# Sequential redesign of a nanobody against a DUF3298 domain-containing protein

The target was a DUF3298 domain-containing protein from *Pseudomonas plecoglossicida*, and the binder was a nanobody. Residues are numbered sequentially along each chain as shown.

Target sequence: MKITKADIEGDFLNVVAEGYFFGHGAGSAANRVISVNLNLKTGEPVEFKDLFRAGYIKPINQLTASRLSSQIPDHWFETVTDDQCYYFDSSYLNLCFSEYGVASGANGNVTVSIKIKDLRGFVSLNGPLAFAF

Starting nanobody, the first reference: QVQLVESGGGSVQPGESLRLSCQASGRSVSTLSMAWYRQAPGKQRELVARISTRGKIKYGDSAWGRFTISRDNTRNTVYLQMTSLNVEDTAVYYCNGLSGNGGSGRDFGAYWGRGTQVTVSS

Folding the sequences together gives this model.
């Protein structure tokens, strides 16, 4: 795994790493993306669910699917999870999907960017994205 | 530990049928988004079929209405029924399982089998 992004926004560190992983079976190597997201004041991890209020999954799925349908019509995205791989900057929340996760291998690792302003009403006011509201 | 093992590949003549099996261990196939991919020499791996945890099915272009994916929870197995095979279907076929969207970085939620060879030749 190699770090491909390491940025600080406010008190939050986002680290993204990418690399090839071999599953059981020599012919199954695939590109993988992971993130580590930390609150620098507390030293604690910030999971994807911690960005949002309760009930966030359905509206985030709708936004994510809309973005994927525009760029990869043949995607098979179903849902985010509480520990979804992500990073953010001042303007965008970016969701990371490993190769073959939501689309064919022709796309490699896939990033879906959502404007943070489009998350009005869904973000936790005590979380890392509250600065935009 | 999740393992996926494909079987049922082999050599057939054009127009014949094969059924591939992918047996999972370590986790129920009902909790995974299961798929078949294939890769011919010199080509990128392409989706053949996917069945979601809720049973929604998506077929790749290569299936052309000829292939059917199914899940058998009691055998913990996913199948690919292939009919009307032709030479362009010759490839290594891979079983894939996803927990979530390939999982978080901590859980490696993407699982692959070793593949099974399908060869269609006259």
């Amino acid at each position: 795994m190699k770090i491909t992004k390491a940025d600080i926004e406010g008190d939050f560190l986002n680290v993204v790493a990418e690399g090839y992983f071999f599953g059981h079976g020599a012919g199954s190597a695939a590109n993988r993306v992971i993130s580590v997201n930390l609150n620098l004041k507390t030293g604690e991890p910030v999971e994807f669910k911690d960005l949002f209020r309760a009930g966030y999954i359905k509206p985030i799925n709708q936004l994510t699917a809309s973005r994927l349908s525009s760029q990869i019509p043949d995607h098979w995205f179903e849902t985010v999870t509480d520990d979804q791989c992500y990073y953010f900057d001042s303007s965008y929340l970016n969701l990371c999907f490993s190769e073959y996760g939501v689309a064919s291998g022709a796309n490699g690792n896939v990033t879906v960017s959502i404007k943070i302003k489009d998350l009005r009403g869904f973000v936790s006011l005590n979380g890392p994205l509250a600065f935009a509201f | 530990q999740v393992q996926l093992v494909e079987s049922g590949g082999g050599s057939v003549q054009p127009g014949e049928s094969l059924r591939l099996s992918c047996q999972a261990s370590g986790r129920s196939v009902s909790t995974l988004s299961m798929a078949w991919y294939r890769q011919a020499p010199g080509k990128q791996r392409e989706l053949v079929a996917r069945i979601s945890t809720r049973g929604k099915i998506k077929y790749g272009d290569s299936a052309w209405g000829r292939f059917t994916i199914s899940r058998d929870n009691t055998r913990n197995t996913v199948y690919l029924q292939m009919t009307s095979l032709n030479v362009e279907d010759t490839a290594v076929y891979y079983c894939n399982g996803l927990s979530g969207n390939g999982g978080s970085g901590r859980d490696f939620g993407a699982y692959w089998g070793r593949g099974t060879q399908v060869t269609v030749s006259s």

All structures and all effects on binding reported here were computed by a structure prediction model; none was measured in the laboratory.

## 1. L98Q/A110L

Variant L98Q/A110L, scored against the target: a large predicted gain in affinity. Both positions lie in CDR3. Leu98 had rested against target Gly101, whereas Gln98 formed a side-chain hydrogen bond to the backbone of target Tyr100. Ala110 had no steady contact; Leu110 lay against Tyr100 and paired through its backbone with target His24. Elsewhere, binder Gly103 gained hydrogen bonds to target Ser98. The gain plausibly reflected a polar group meeting exposed backbone and a larger hydrophobic side chain covering Tyr100, although the two contributions were not separated. Both replacements entered the reference.

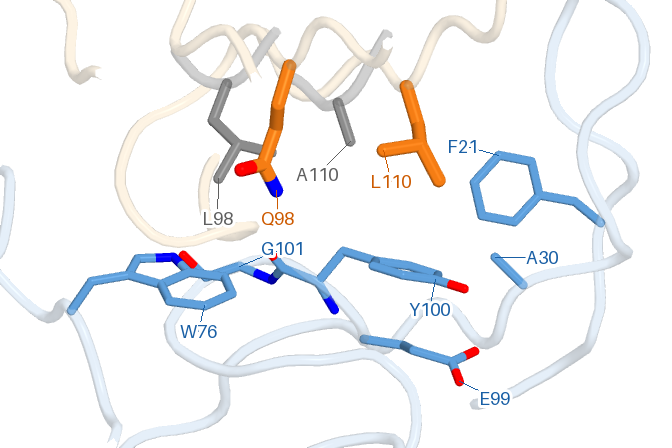
Close-up of L98Q/A110L, with the old side chains in gray, the new ones in orange and target residues, including Tyr100, Gly101 and Trp76, in blue. The close-ups each come from a single predicted structure, whose polar contacts are dashed; the description keeps to bonds found in a majority of the models.

## 2. G102A/S104R/L110F

G102A/S104R/L110F was predicted to be strongly unfavorable for binding. All three positions are in CDR3. In the reference, Gly102 made only slight contact with the target around Phe97 and Gly101, Ser104 hydrogen-bonded to target Gln84 and to the backbone of Cys85, and Leu110 covered Tyr100. The model placed the new design without confidence, so no replacement contacts could be read. The added bulk, greatest at Arg104, may have been poorly accommodated, but no single replacement could be blamed. The reference was retained.

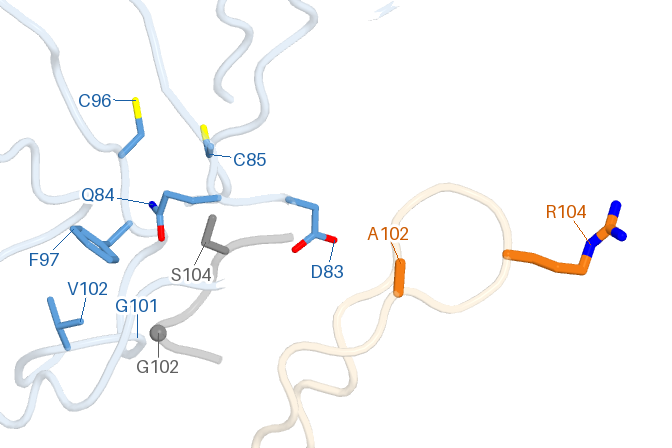
Close-up of S104R and G102A, with the variant laid onto the earlier design's pose, near target Asp83, Gln84, Cys85 and Phe97.

## 3. R50S

Relative to the reference, R50S weakened the predicted association with the target, and plainly so. Arg50, in CDR2, had lain against target Trp76; Ser50 made only marginal contact with it. Binder Lys58 gained a hydrogen bond to the backbone of target His75, and binder Ser104 exchanged its bond to the Cys85 backbone for contact with Phe97. Serine was probably too small to cover the broad tryptophan surface. The replacement was not kept.

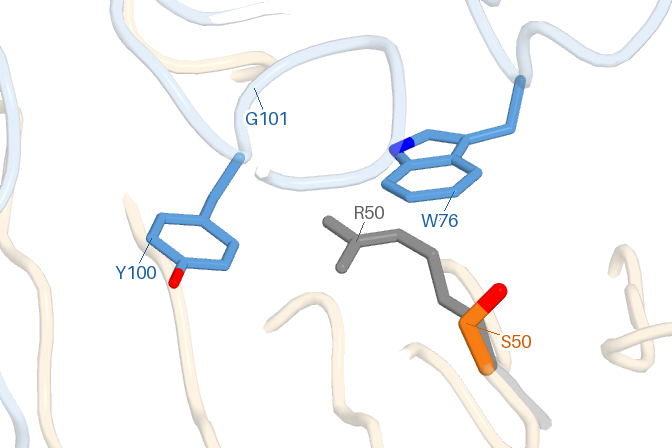
Close-up of R50S near target Trp76, Tyr100 and Gly101.

## 4. R50S/S104D

Variant R50S/S104D, scored against the target: a plain predicted loss in affinity. Ser50 had no steady contact in place of the arginine's contact with Trp76. In CDR3, Ser104 had hydrogen-bonded to Gln84 and the Cys85 backbone; Asp104 instead sat against target Asp83, which carries the same charge. Binder Gly103 also lost its hydrogen bonds to target Ser98. Repulsion between the aspartates may have contributed, but R50S had already been unfavorable alone, so the share due to S104D remained uncertain. The reference stood.

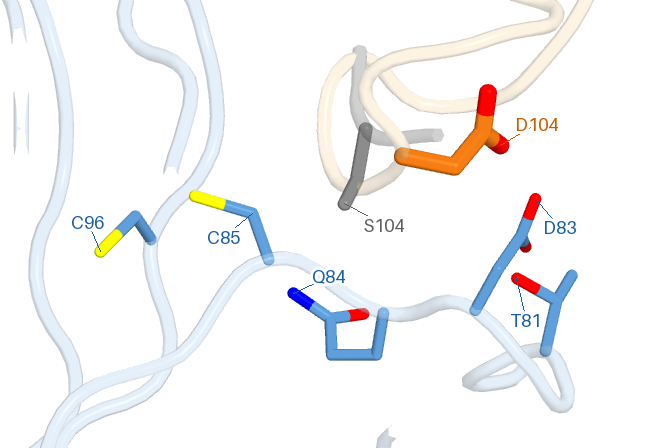
Close-up of S104D near target Thr81, Asp83, Gln84 and Cys85.

## 5. S52E/R106K/L110V

S52E/R106K/L110V was predicted to be strongly unfavorable for binding. In the reference, Ser52 of CDR2 hydrogen-bonded to target Glu78. In CDR3, Arg106 formed a salt bridge with target Glu47 and a backbone hydrogen bond to Asp83, while Leu110 contacted Tyr100 and paired with His24. The new design had no reliable predicted placement, leaving its contacts unknown. A glutamate at position 52 would have risked repulsion from Glu78, though the loss could not be assigned to it. None of the three was adopted.

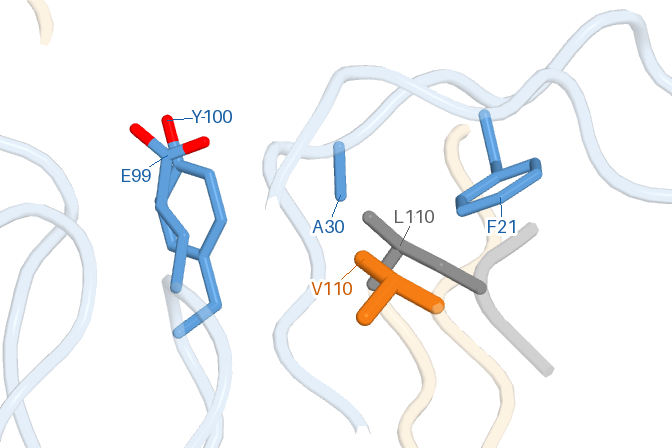
Close-up of L110V near target Phe21, Ala30, Glu99 and Tyr100.

## 6. S52H/S104F/G105K

Relative to the reference, S52H/S104F/G105K greatly weakened the predicted association with the target. Ser52 and Ser104 had supplied hydrogen bonds, the first to Glu78 and the second to Gln84 and the Cys85 backbone. The neighboring CDR3 residue, Gly105, had only grazed target Arg32 and Asp83. Again the model gave no trustworthy pose. Phenylalanine could not have reproduced the side-chain hydrogen bonds of Ser104, which may be part of the explanation, but the three effects were inseparable. The reference did not change.

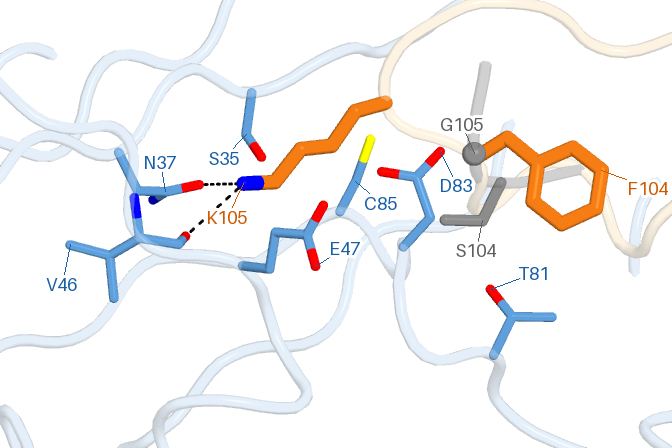
Close-up of G105K and S104F near target Ser35, Glu47, Asp83 and Cys85.

## 7. S33A/G109D

Variant S33A/G109D, scored against the target: a plain predicted gain in affinity. Position 33, in CDR1, had no steady target contact before or after replacement. In CDR3, Gly109 had none either, and Asp109 made only slight contact with His24. Binder Phe108 gained contact with target Gly101, while binder Gly103 lost one hydrogen bond to Ser98 and binder Ser104 lost its bond to the Cys85 backbone. These modest exchanges did not explain the improvement. Both replacements were carried forward.

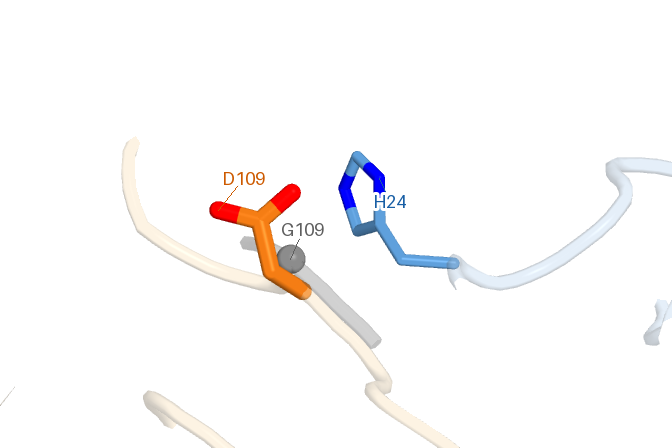
Close-up of G109D near target His24.

## 8. S52Y

S52Y was predicted to be strongly unfavorable for binding. The serine's hydrogen bond to Glu78 disappeared. Tyr52 instead hydrogen-bonded to the backbone of Trp76 and lay against both Trp76 and Glu78. The design therefore lost heavily despite having more contacts at this position, which the contacts alone did not explain; the much larger side chain may have fitted poorly. Ser52 was retained.

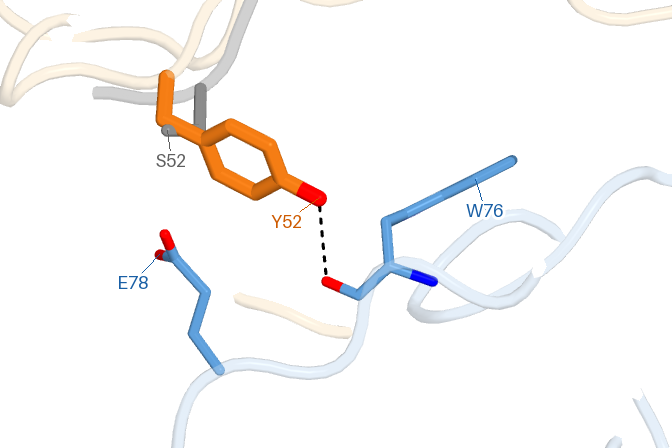
Close-up of S52Y near target Trp76 and Glu78.

## 9. G103N/L110T

Relative to the reference, G103N/L110T plainly weakened the predicted association with the target. Both residues are in CDR3. Asn103 kept the glycine's backbone pairing with Cys85 and added side-chain hydrogen bonds to Thr81, Gln84 and the Thr79 backbone. Thr110 kept the pairing with His24 but lost contact with Tyr100. Elsewhere, the salt bridge from Arg106 to Glu47 and the contact of Phe108 with Arg32 were lost. Threonine, smaller and more polar than leucine, probably covered Tyr100 less well, but the pair was not resolved into separate effects. The design was set aside.

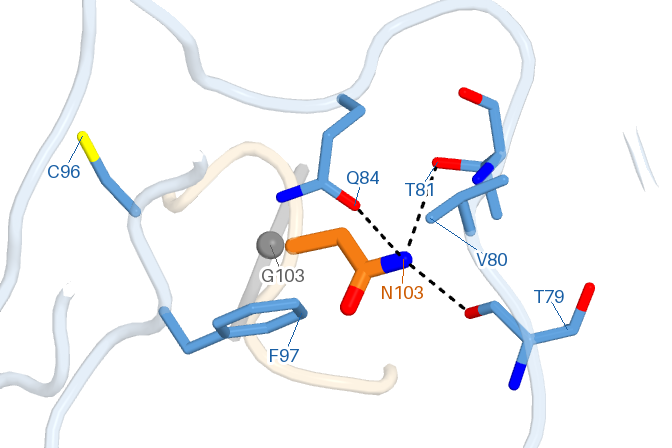
Close-up of G103N near target Thr79, Thr81, Gln84 and Phe97.

## 10. G103R

Variant G103R, scored against the target: a large predicted loss in affinity. Arg103 retained the backbone pairing with Cys85, formed hydrogen bonds to Gln84 and the Thr79 backbone, and contacted Phe97. As in the previous design, the Arg106 salt bridge with Glu47 and the contact between Phe108 and Arg32 vanished. The bulk of arginine at a glycine position may have disturbed these neighbors, outweighing its own new contacts. Gly103 was kept.

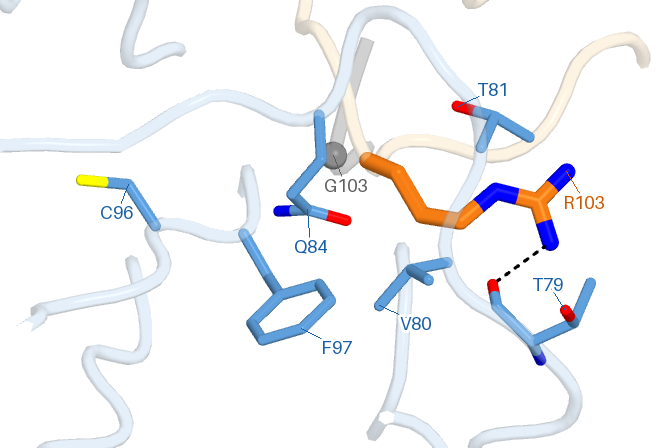
Close-up of G103R near target Thr79, Thr81, Gln84 and Phe97.

## 11. S52I/N101K

S52I/N101K was predicted to be plainly unfavorable for binding. Ile52 touched Glu78 but lost the serine's hydrogen bond to it. In CDR3, Asn101 had hydrogen-bonded to the Thr79 backbone and lain against Phe97; Lys101 retained only contact with Thr79. Binder Ser104 regained a hydrogen bond to the Cys85 backbone. Isoleucine's inability to hydrogen-bond through its side chain probably suited Glu78 poorly, although the lysine may have contributed equally. Neither replacement was retained.

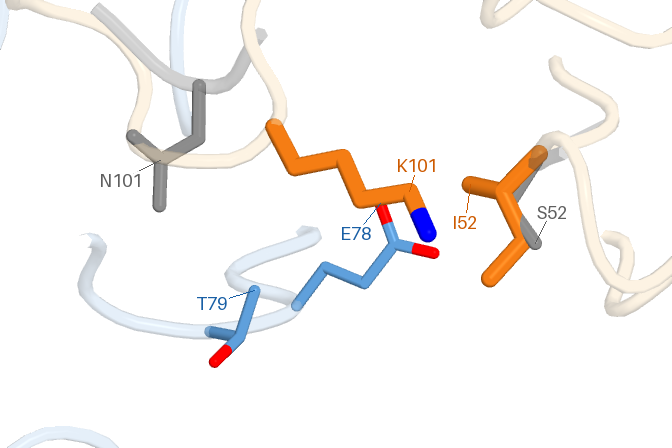
Close-up of N101K and S52I, with the old binder laid onto the new pose, near target Glu78 and Thr79.

## 12. S52Y/R54H

Relative to the reference, S52Y/R54H greatly weakened the predicted association with the target. Tyr52 again lacked the hydrogen bond to Glu78, keeping only contact with that residue. Arg54, also in CDR2, had brushed Glu78; His54 had no steady contact. Framework residue Gln44 gained contact with target Ala106. Since S52Y alone had also produced a large loss, the tyrosine was the likelier cause, and the effect of R54H remained unknown. The reference was unchanged.

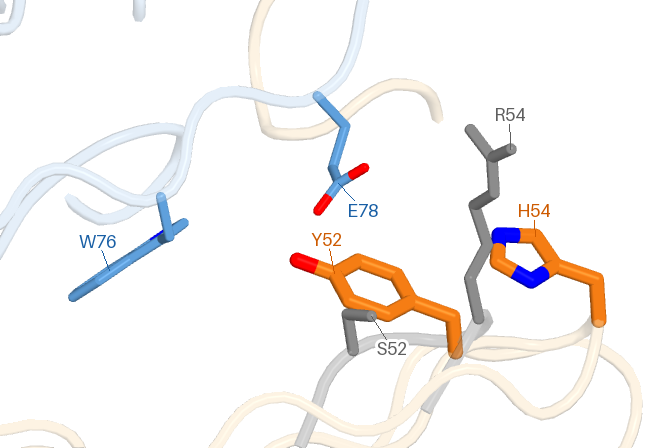
Close-up of S52Y/R54H near target Trp76 and Glu78.

## 13. R54K/R106H/L110P

Variant R54K/R106H/L110P, scored against the target: a plain predicted loss in affinity. Lys54 touched Glu78 as lightly as the arginine had. Arg106 had bridged Glu47 and Asp83; His106 kept only a hydrogen bond to Asp83. Pro110 lost both the backbone pairing with His24 and the contact with Tyr100, retaining slight contact with Ala30. Histidine, less reliably charged than arginine, was probably a weaker partner for the acidic residues, but the proline's share could not be separated. All three replacements were discarded.

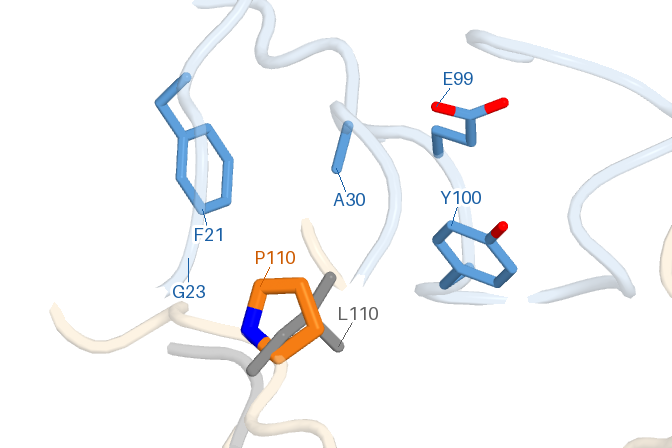
Close-up of L110P near target Phe21, Gly23, Ala30 and Tyr100.

## 14. R50Y

R50Y was predicted to be plainly favorable for binding. Tyr50 maintained the contact with Trp76 that Arg50 had made. Nearby, framework Leu47 gained contact with target Ser104, and CDR2 residue Lys56 reached Glu78 and the Phe77 backbone. The salt bridge between Arg106 and Glu47 was lost. An aromatic side chain probably complemented Trp76 better than arginine did. Tyr50 joined the reference.

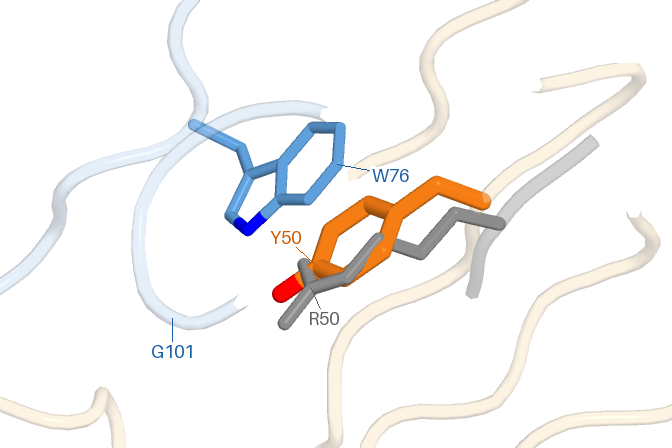
Close-up of R50Y near target Trp76 and Gly101.

## 15. G103I/Y111L

Relative to the reference, G103I/Y111L greatly weakened the predicted association with the target. Gly103 had made backbone hydrogen bonds to Gln84 and Cys85. Ile103 lost both and instead contacted Thr81 and Phe97. Binder Asn101 also lost its hydrogen bond to the Thr79 backbone. At position 111, also in CDR3, leucine preserved the tyrosine's contact with His24. Bulk at position 103 again seemed poorly tolerated, though Y111L was not tested separately. Neither replacement advanced.

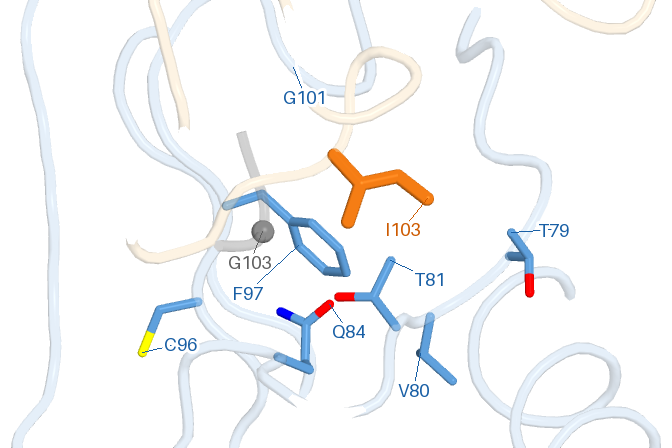
Close-up of G103I near target Thr81, Gln84, Phe97 and Gly101.

## 16. R54V/G105I/Y111I

Variant R54V/G105I/Y111I, scored against the target: a plain predicted gain in affinity. Val54 gave up a salt bridge with Glu78 and kept only slight contact. Gly105 had scarcely reached Ile34; Ile105 lay against Ile34, Asp83 and Cys85 and paired through its backbone with Asp83. Ile111 preserved contact with His24. The Arg106 salt bridge with Glu47 returned, while Lys56 lost its contacts with Phe77 and Glu78. The hydrophobic match between Ile105 and Ile34 probably helped, but the gain belonged to the combination. All three replacements were accepted.

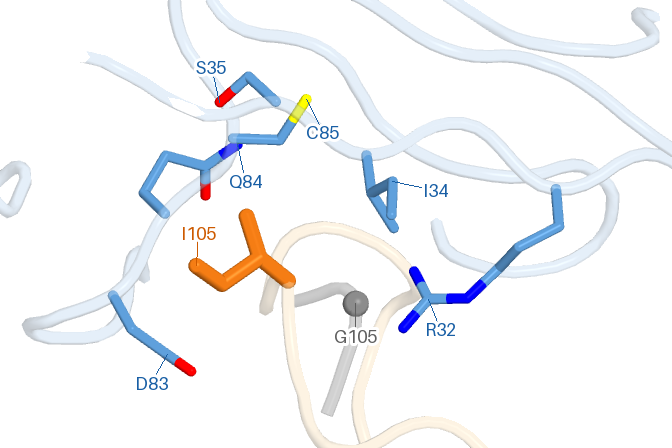
Close-up of G105I near target Arg32, Ile34, Asp83 and Cys85.

## The final design

This last reference was the best design overall, with a large predicted gain over the starting nanobody. It carried S33A, R50Y, R54V, L98Q, G105I, G109D, A110L and Y111I.

Final nanobody sequence: QVQLVESGGGSVQPGESLRLSCQASGRSVSTLAMAWYRQAPGKQRELVAYISTVGKIKYGDSAWGRFTISRDNTRNTVYLQMTSLNVEDTAVYYCNGQSGNGGSIRDFDLIWGRGTQVTVSS

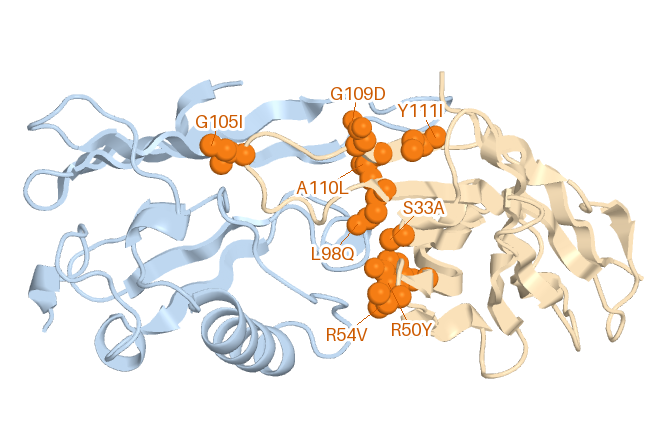
The whole final complex, with the target in pale blue, the binder in pale orange and the side chains that differ from the start shown as orange spheres.

## What this target wants from a binder

The predictions favored an interface carried mainly by CDR3, with support from CDR2. At position 50, an aromatic side chain facing Trp76 was preferred: tyrosine improved on arginine, and serine was worse. Position 52 favored a small side chain that hydrogen-bonds to Glu78; tyrosine failed alone, and glutamate, histidine and isoleucine appeared only in losing combinations.

In CDR3, Gly103 was best left without a side chain, since arginine failed alone and asparagine and isoleucine failed in combinations, even where new contacts formed. Position 98 appeared to suit a polar side chain able to reach the Tyr100 backbone, and position 110 a leucine covering Tyr100, although those gains arrived together. Ile105 offered hydrophobic contact with Ile34, again within a combination. Asn101, Ser104 and Arg106 were best conserved, the last for its salt bridges to Glu47 and Asp83; their replacements were tested only alongside others.

The predictions advised against added negative charge near Asp83 or Glu78, bulk at position 103, and the loss of hydrophobic cover over Tyr100. Contact number alone was a poor guide, as S52Y and G103R showed.